# Substitutions at the interface of a minibinder with a BadM/Rrf2 family regulator

Target sequence: MRVSAKADYAVRACAELAASPHGDPVPSEVLAAGQDIPVSFLERILGDLRRAGIVASVRGRSGGYRLARPAGDVTLAEVIRAVDGPLVTVRDERPPSLTYEGSAAALLDVWVALRTNVRQVLDVVTLAHLVAGDLPPQVKALSETVGAWDNP

Starting binder sequence: SAEVLLYLKDRDELVAFFAELLEKYNLPAHANADVFIILLNRMRRLRREAGLPPPEPEDYEGDYDEDDDYYEALTPSQKRFYEAFLREAEERRR

In silico complex, binder last:
């Protein structure tokens, strides 16, 4: 499983929007500069986020993009789903739709458990948590587990 | 002067240099959004007056806004960064 560049950029762009004072709109070029994202790629990402109702475009002199919902109501999972689709897929299917046979029959439960763990992190962390640097305790505890920072 | 903006190739080069200077000066991007807007608007105007295409890509659908009268509404810090941007661009050209 990998977090795509598109998903990573989308979360970083949303974090910049959440950090904007008073929710003021931010031009796509300024978001790109702040997070070192290619401008044309970011504009496609913002289009996906707008279609999903996560951001809104604002026209005019002080225009750009803003969050369409409070930062505390937008999860990292929602942002990722908006640009990449389901959080966990195996052969382009969600784990519950899979079947396995023989010696591999238990693998379905492994994939379902993996998806559950991913959701327990990404469905819980909001943009507000991210910008404040104050993660939910259960997520913070995972990052503090012995060996969490090792490179296996 | 702002005329140095004519030596930048396009919007993407403006964005890249803006990002470089934000990092050099350790400045938050969102706090300098108005600085970027003024730079882009002045670049648009200068290119139009010189008979050059706009700095944005051909498929850009936004309106061009050449009104940069709110420079005076910038904070002192934002004005310093705007002026530093122009100085750094001039030095890079040489």
């Amino acid at each position: 499983m990998r977090v795509s560049a598109k998903a990573d950029y989308a979360v970083r762009a949303c974090a910049e929007l959440a950090a904007s004072p008073h929710g003021d709109p931010v031009p796509s070029e300024v978001l790109a500069a702040g997070q070192d994202i290619p401008v044309s790629f970011l504009e496609r990402i913002l289009g996906d986020l707008r279609r999903a109702g996560i951001v809104a475009s604002v026209r005019g002199r002080s225009g750009g993009y803003r969050l369409a919902r409070p930062a505390g109501d937008v999860t990292l999972a929602e942002v990722i789903r908006a640009v990449d689709g389901p959080l966990v897929t195996v052969r382009d299917e969600r784990p519950p739709s899979l079947t396995y046979e023989g010696s591999a029959a238990a693998l379905l439960d492994v994939w379902v458990a993996l998806r559950t763990n991913v959701r327990q992190v990404l469905d819980v962390v909001t943009l507000a948590h991210l910008v404040a640097g104050d993660l939910p305790p259960q997520v913070k505890a995972l990052s503090e587990t012995v060996g969490a920072w090792d490179n296996p | 002067s702002a005329e140095v903006l004519l030596y930048l190739k396009d919007r993407d080069e403006l964005v890249a240099f803006f990002a470089e200077l934000l990092e050099k000066y350790n400045l938050p991007a969102h706090a300098n959004a108005d600085v970027f807007i003024i730079l882009l608007n002045r670049m648009r105007r200068l290119r139009r007056e010189a008979g050059l295409p706009p700095p944005e890509p051909e498929d850009y659908e936004g309106d061009y806004d050449e009104d940069d009268d709110y420079y005076e509404a910038l904070t002192p810090s934002q004005k310093r960064f705007y002026e530093a941007f122009l100085r750094e661009a001039e030095e890079r050209r040489r």

The target was a BadM/Rrf2 family transcriptional regulator from Actinomycetota, and the binder was a 94-residue minibinder. The site on the target combined acidic side chains (Glu29, Asp36, Glu43), small nonpolar ones (Pro27, Val30, Ala33, Val39) and a glycine-rich loop bearing Arg61. The binder faced it with helices 2 and 3 and a loop.

All structures and changes in binding came from computation, not from experiment. Each variant was built on, and compared with, the best design up to that point, called the reference.

## Helices 2 and 3 around target Glu29

Arg11Ser + Ala29Leu was predicted to be deleterious. Binder Arg11, on helix 2, had formed salt bridges with target Glu29 and Glu43 and rested against Val39, whereas binder Ala29, on helix 3, only grazed target Val30 and Gly34. The variant could not be placed reliably. Loss of the positive charge was a plausible cause, although the substitutions were not separated.

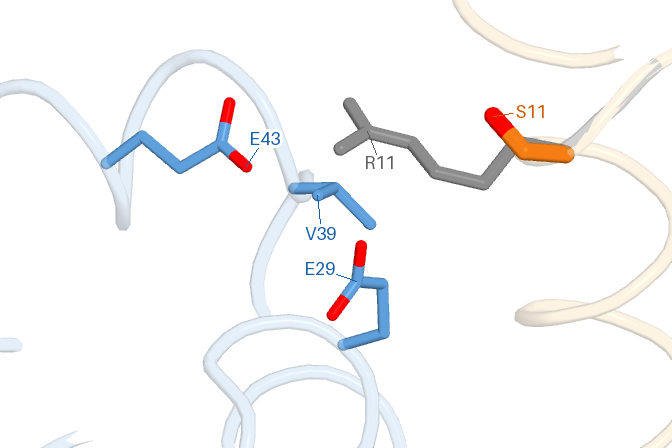
Arg11Ser overlaid on the reference pose near target Glu29, Val39 and Glu43, with the old side chain gray, the new one orange and target residues blue. Throughout, dashed lines are the polar contacts of just the one model drawn; some don't hold up in repeat predictions, and the text doesn't count them.

With Arg11Leu + Asp69Pro, computed binding went down, and the pose was uncertain. Leucine offers nonpolar surface for target Val39 but cannot pair with the glutamates. Binder Asp69 had no consistent target contact, though proline could have altered its loop.

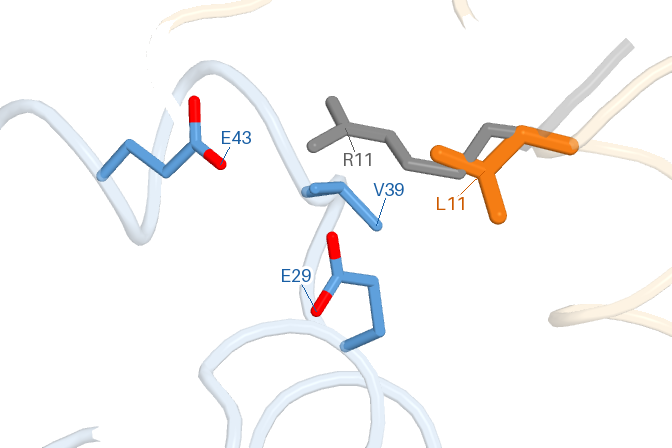
Arg11Leu beside target Glu29, Val39 and Glu43.

Phe36Asn lowered predicted affinity and left no dependable pose. The phenyl ring, on binder helix 3, had lain against target Glu29 and Val30. A smaller, polar amide probably could not cover that surface as well.

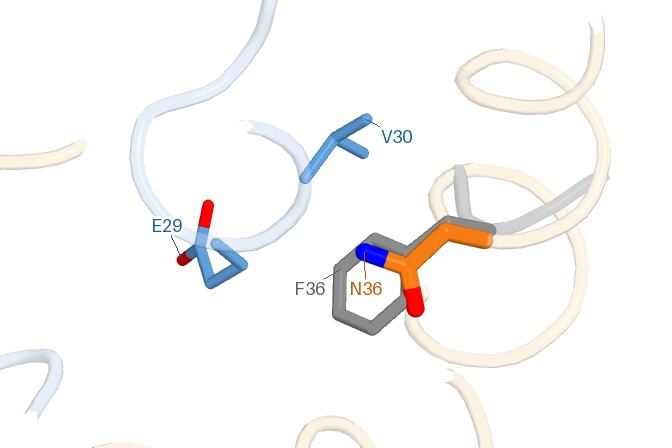
Phe36Asn overlaid on the reference pose, with target Glu29 and Val30.

The modelled interface deteriorated with Arg11Thr + Ala29Tyr, and its geometry became uncertain. Threonine is short and uncharged, so it could not replace the salt bridges, while tyrosine may have crowded target Val30. The starting design remained the reference.

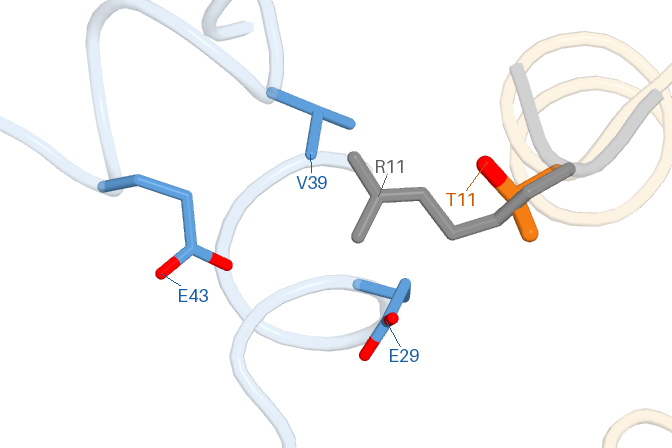
Arg11Thr beside target Glu29, Val39 and Glu43.

## The binder loop beside target Arg59 to Arg61

Tyr70Asn raised predicted affinity and was carried forward. Both residues at this loop position lay against target Arg61, and binder Val15 lost its contact with target Val39. These contacts did not explain the gain.

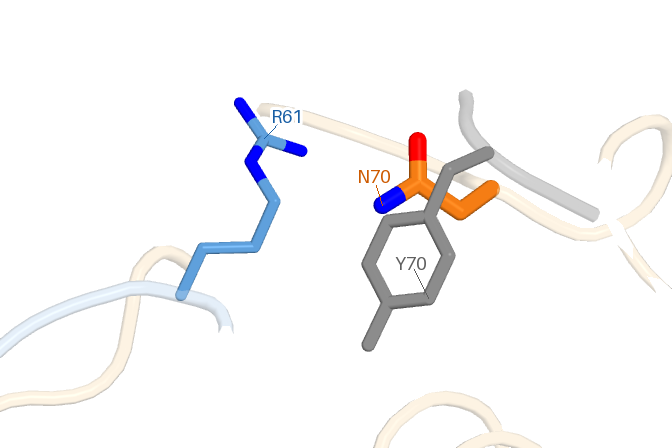
Tyr70Asn next to target Arg61.

Asn70Ser was predicted to be neutral. Serine formed a hydrogen bond to target Arg61 where asparagine had simply rested against it. Either small polar residue appeared acceptable, and Asn70 stayed.

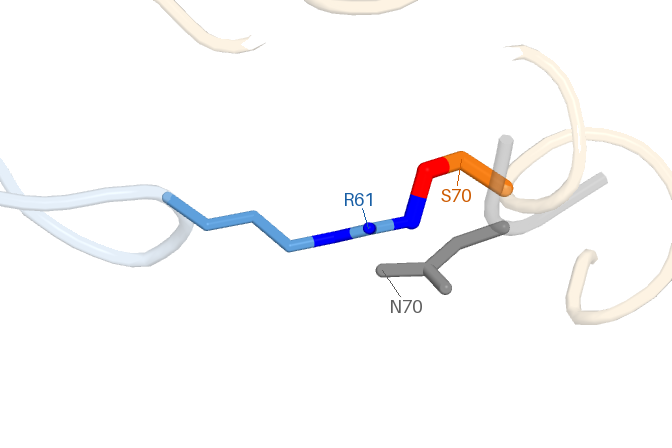
Asn70Ser next to target Arg61.

With Asp63Gln, computed binding went up, and the variant became the reference. The loop aspartate had only brushed target Arg59 and Gly60, whereas the glutamine's backbone hydrogen-bonded to that of Gly60. Removing a negative charge near an acidic surface may have let the loop settle closer.

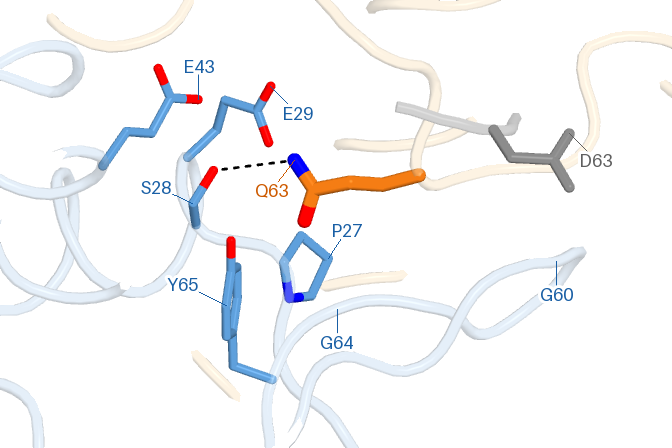
Asp63Gln among target Pro27, Ser28, Glu29, Gly60 and Gly64.

## Positions facing target Pro21, Pro27 and Ala33

Asp12Ser + His30Tyr caused a large fall in predicted affinity, with no reliable pose. Binder Asp12 had been marginal to the interface, near target Val39, while His30 on helix 3 had sat against target Ser20 and Pro21. A larger ring may have fitted poorly there, but neither substitution was tested alone.

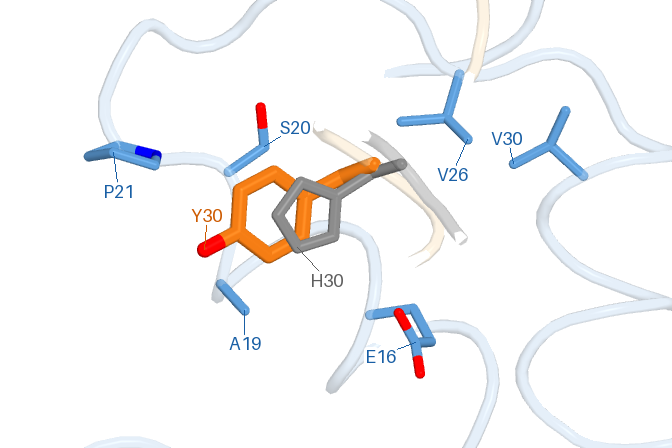
His30Tyr near target Glu16, Ala19, Ser20 and Pro21.

Leu22Ile + Tyr64Phe was predicted to be strongly deleterious, and the binder's placement became uncertain. Leu22 on binder helix 2 had contacted target Ala33, and Tyr64 in the binder loop had lain against target Pro27 and Glu29, hydrogen-bonding to the latter. Either branching close to the helix backbone or loss of the hydroxyl could have been responsible.

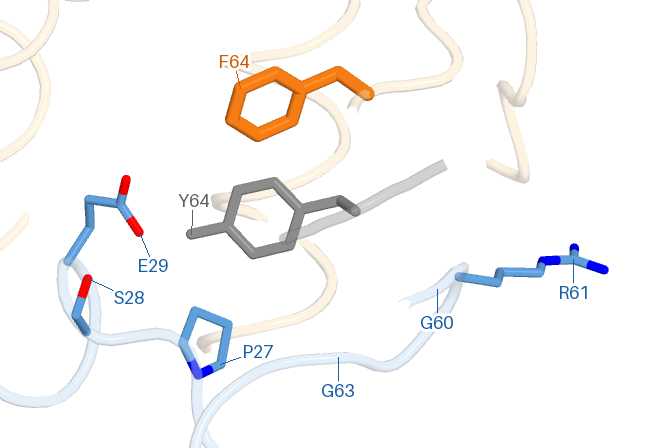
Tyr64Phe overlaid on the reference pose, with target Pro27, Ser28 and Glu29.

With Ala19Gly + Glu23Arg, the modelled interface improved, and both helix 2 substitutions were kept. Binder Glu23 had lacked a stable partner, but Arg23 formed a salt bridge with target Asp36 and a hydrogen bond to the backbone of target Ala33. Binder Gly19 retained little of the alanine's contact with that same residue. Elsewhere, binder Ile37 left target Pro27, and Gln63 lost its bond to target Gly60. The arginine's interactions probably outweighed these losses, although its effect was not isolated.

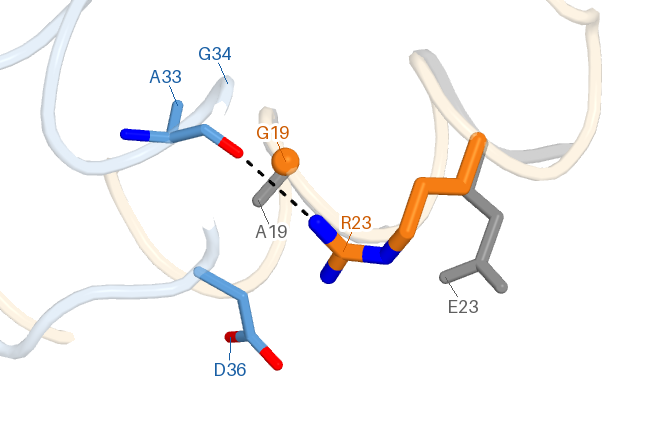
Ala19Gly + Glu23Arg facing target Ala33, Gly34 and Asp36.

Tyr64Phe + Asp68Tyr was predicted to be beneficial and became the reference. Binder Phe64 gave up the hydrogen bond to target Glu29 and lay against Pro27 and Ser62. Binder Tyr68 stayed against target Arg61 without the aspartate's salt bridge. On helix 3, Asp34 gained a hydrogen bond to target Ser62, and Ile37 met target Pro27 and Ser62. Binder Arg23 lost its salt bridge, and binder Ala33 left target Val30.

A closer fit around target Ser62 may have accounted for the gain. The acceptance of Phe64 here also pointed to Leu22Ile as the cause of the earlier large loss, though the backgrounds differed.

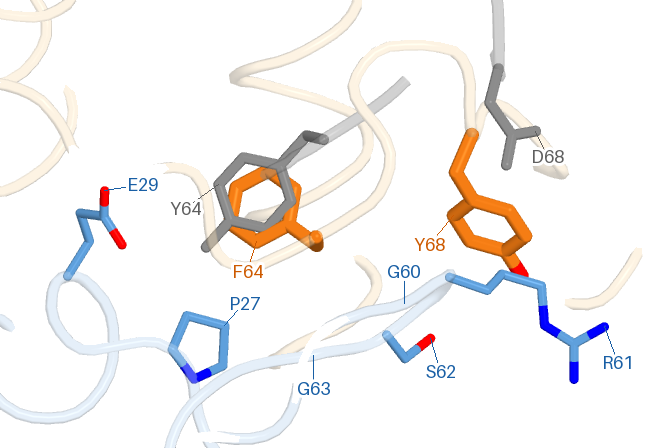
Tyr64Phe + Asp68Tyr with target Pro27, Glu29, Arg61 and Ser62.

Gly62Glu + Phe64Tyr left computed binding essentially unchanged and was not retained. Binder residue 62 still only skimmed target Arg59. Tyr64 recovered its hydrogen bond to target Glu29 but left Ser62, and binder Glu61 gained a salt bridge with target Arg50. The added polar contacts may only have repaid the cost of displacing water.

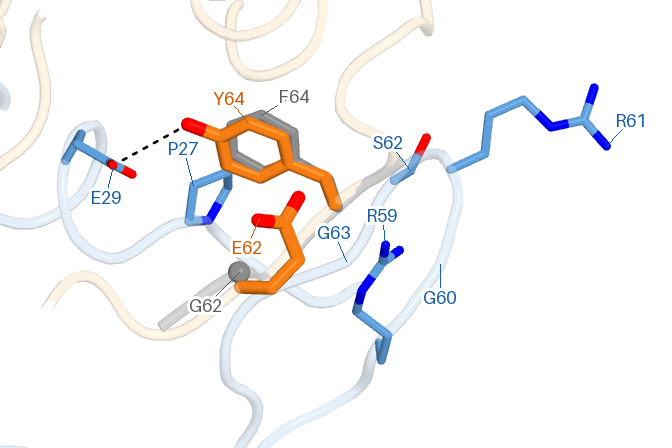
Gly62Glu + Phe64Tyr with target Pro27, Glu29, Arg59 and Ser62.

## Helix and loop positions around target Pro27 to Val30

Predicted affinity fell sharply with Arg11Lys + Phe36Arg, and no trustworthy pose emerged. Lysine kept the charge at binder position 11 but lacked the broad guanidinium group suited to bridging target Glu29 and Glu43. Arg36 put a charge where the ring had covered target Val30. Either change could have contributed.

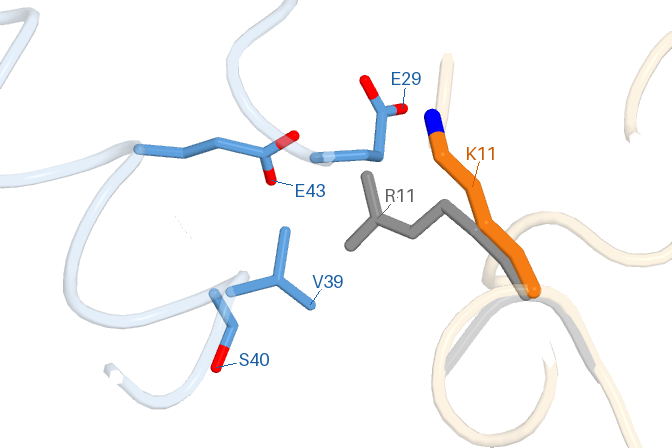
Arg11Lys overlaid on the reference pose, with target Glu29, Val39, Ser40 and Glu43.

For Phe18Lys + Ile37Glu, computed binding went down steeply, and the pose was unresolved. Binder Ile37 had rested on target Pro27 and Ser62, probably a poor place to bury a carboxylate. Binder Phe18 had scarcely reached target Ala33, but may have supported the binder's own fold.

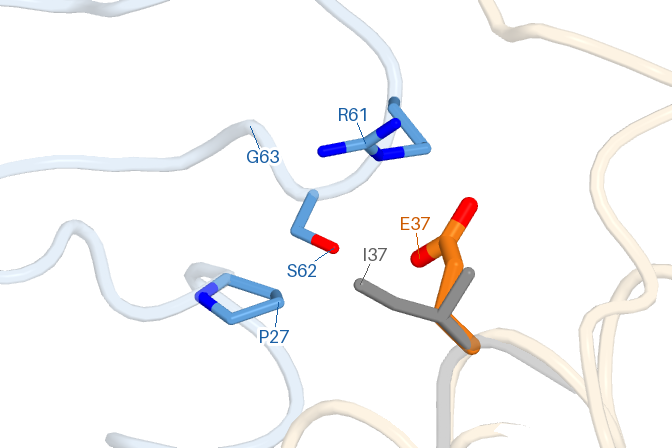
Ile37Glu overlaid on the reference pose, with target Pro27, Arg61, Ser62 and Gly63.

The modelled interface deteriorated greatly with Ala29Lys + Ala33Ser. Binder position 29, previously peripheral, now contacted target Val30 and hydrogen-bonded to the backbone of target Leu31 and Ala33. Binder Ser33 kept the contact with target Pro27, and His30 gained a bond to the backbone of target Glu16. However, binder Leu22 and Arg23 both lost target Ala33, and Arg23 also left target Asp36. The lysine may have displaced that part of helix 2.

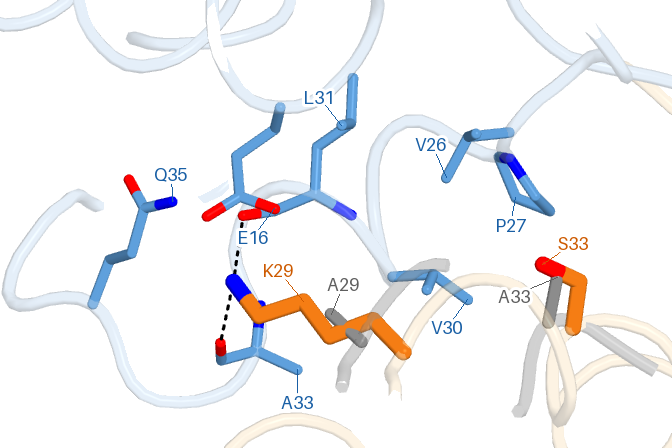
Ala29Lys + Ala33Ser among target Pro27, Val30, Leu31 and Ala33.

Ala33Met + Gln63Lys was predicted to be highly deleterious, with no well-defined complex. In the reference, binder Gln63 lay against target Pro27 and Gly64, hydrogen-bonded to Ser28 and Glu29, and again paired with the Gly60 backbone. Lysine probably could not reproduce this network, and methionine may have been too large where binder Ala33 had met target Pro27.

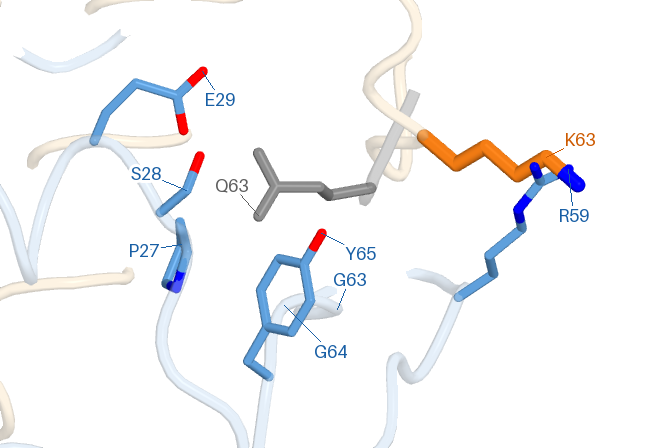
Gln63Lys overlaid on the reference pose, with target Pro27, Ser28, Glu29 and Gly64.

Gln63Asp + Tyr68Asp, which restored two starting residues, lowered predicted affinity. Binder Asp68 regained its salt bridge with target Arg61, and binder Ala33 returned to target Val30, but Asp63 kept none of the glutamine's contacts. Binder Asp34 and Ile37 lost target Ser62, and binder Tyr60 lost a hydrogen bond to target Glu29. The recovered contacts apparently did not offset this wider loosening.

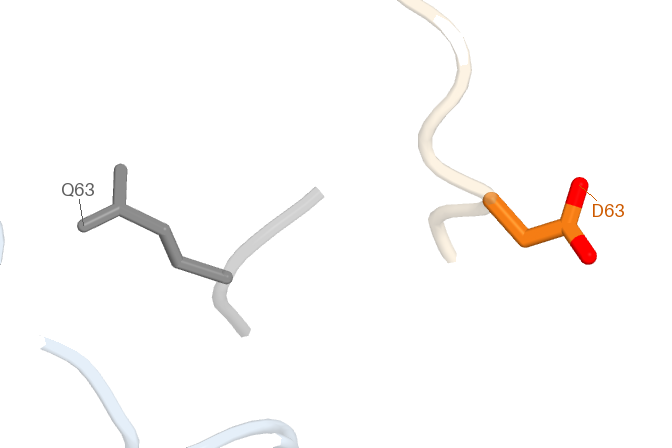
Gln63Asp with the reference binder overlaid on the variant's pose and no target residue near enough to draw.

## The whole interface

The best design carried Ala19Gly + Glu23Arg + Asp63Gln + Tyr64Phe + Asp68Tyr + Tyr70Asn. Its computed binding was far better than that of the starting design, and its interface was modelled with confidence.

Final binder sequence: SAEVLLYLKDRDELVAFFGELLRKYNLPAHANADVFIILLNRMRRLRREAGLPPPEPEDYEGQFDEDYDNYEALTPSQKRFYEAFLREAEERRR

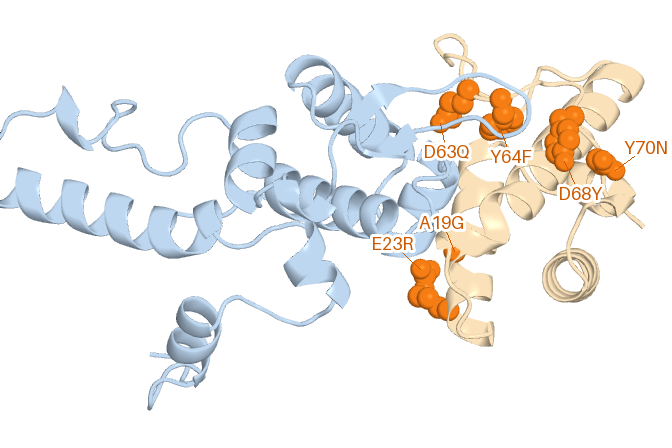
The final complex, with the target pale blue, the binder pale orange and side chains that differ from the start as orange spheres.

The predictions favored arginine at binder position 11, between target Glu29 and Glu43, and nonpolar Phe36 and Ile37 over target Val30 and Pro27. They also favored Leu22 and Arg23 beside target Ala33, histidine at position 30 and small residues at 29 and 33. In the binder loop, they favored glutamine at 63, an aromatic ring at 64, probably tyrosine at 68, and a small polar residue at 70. Only positions 36, 63 and 70 were varied alone, so the other preferences are less certain.

The predictions disfavored replacing Arg11, putting polar or charged residues at 36 or 37, adding bulk at 29, 30 or 33, and placing a charge at 63. Extra hydrogen bonds or salt bridges did not ensure a predicted gain, particularly when neighboring contacts were lost.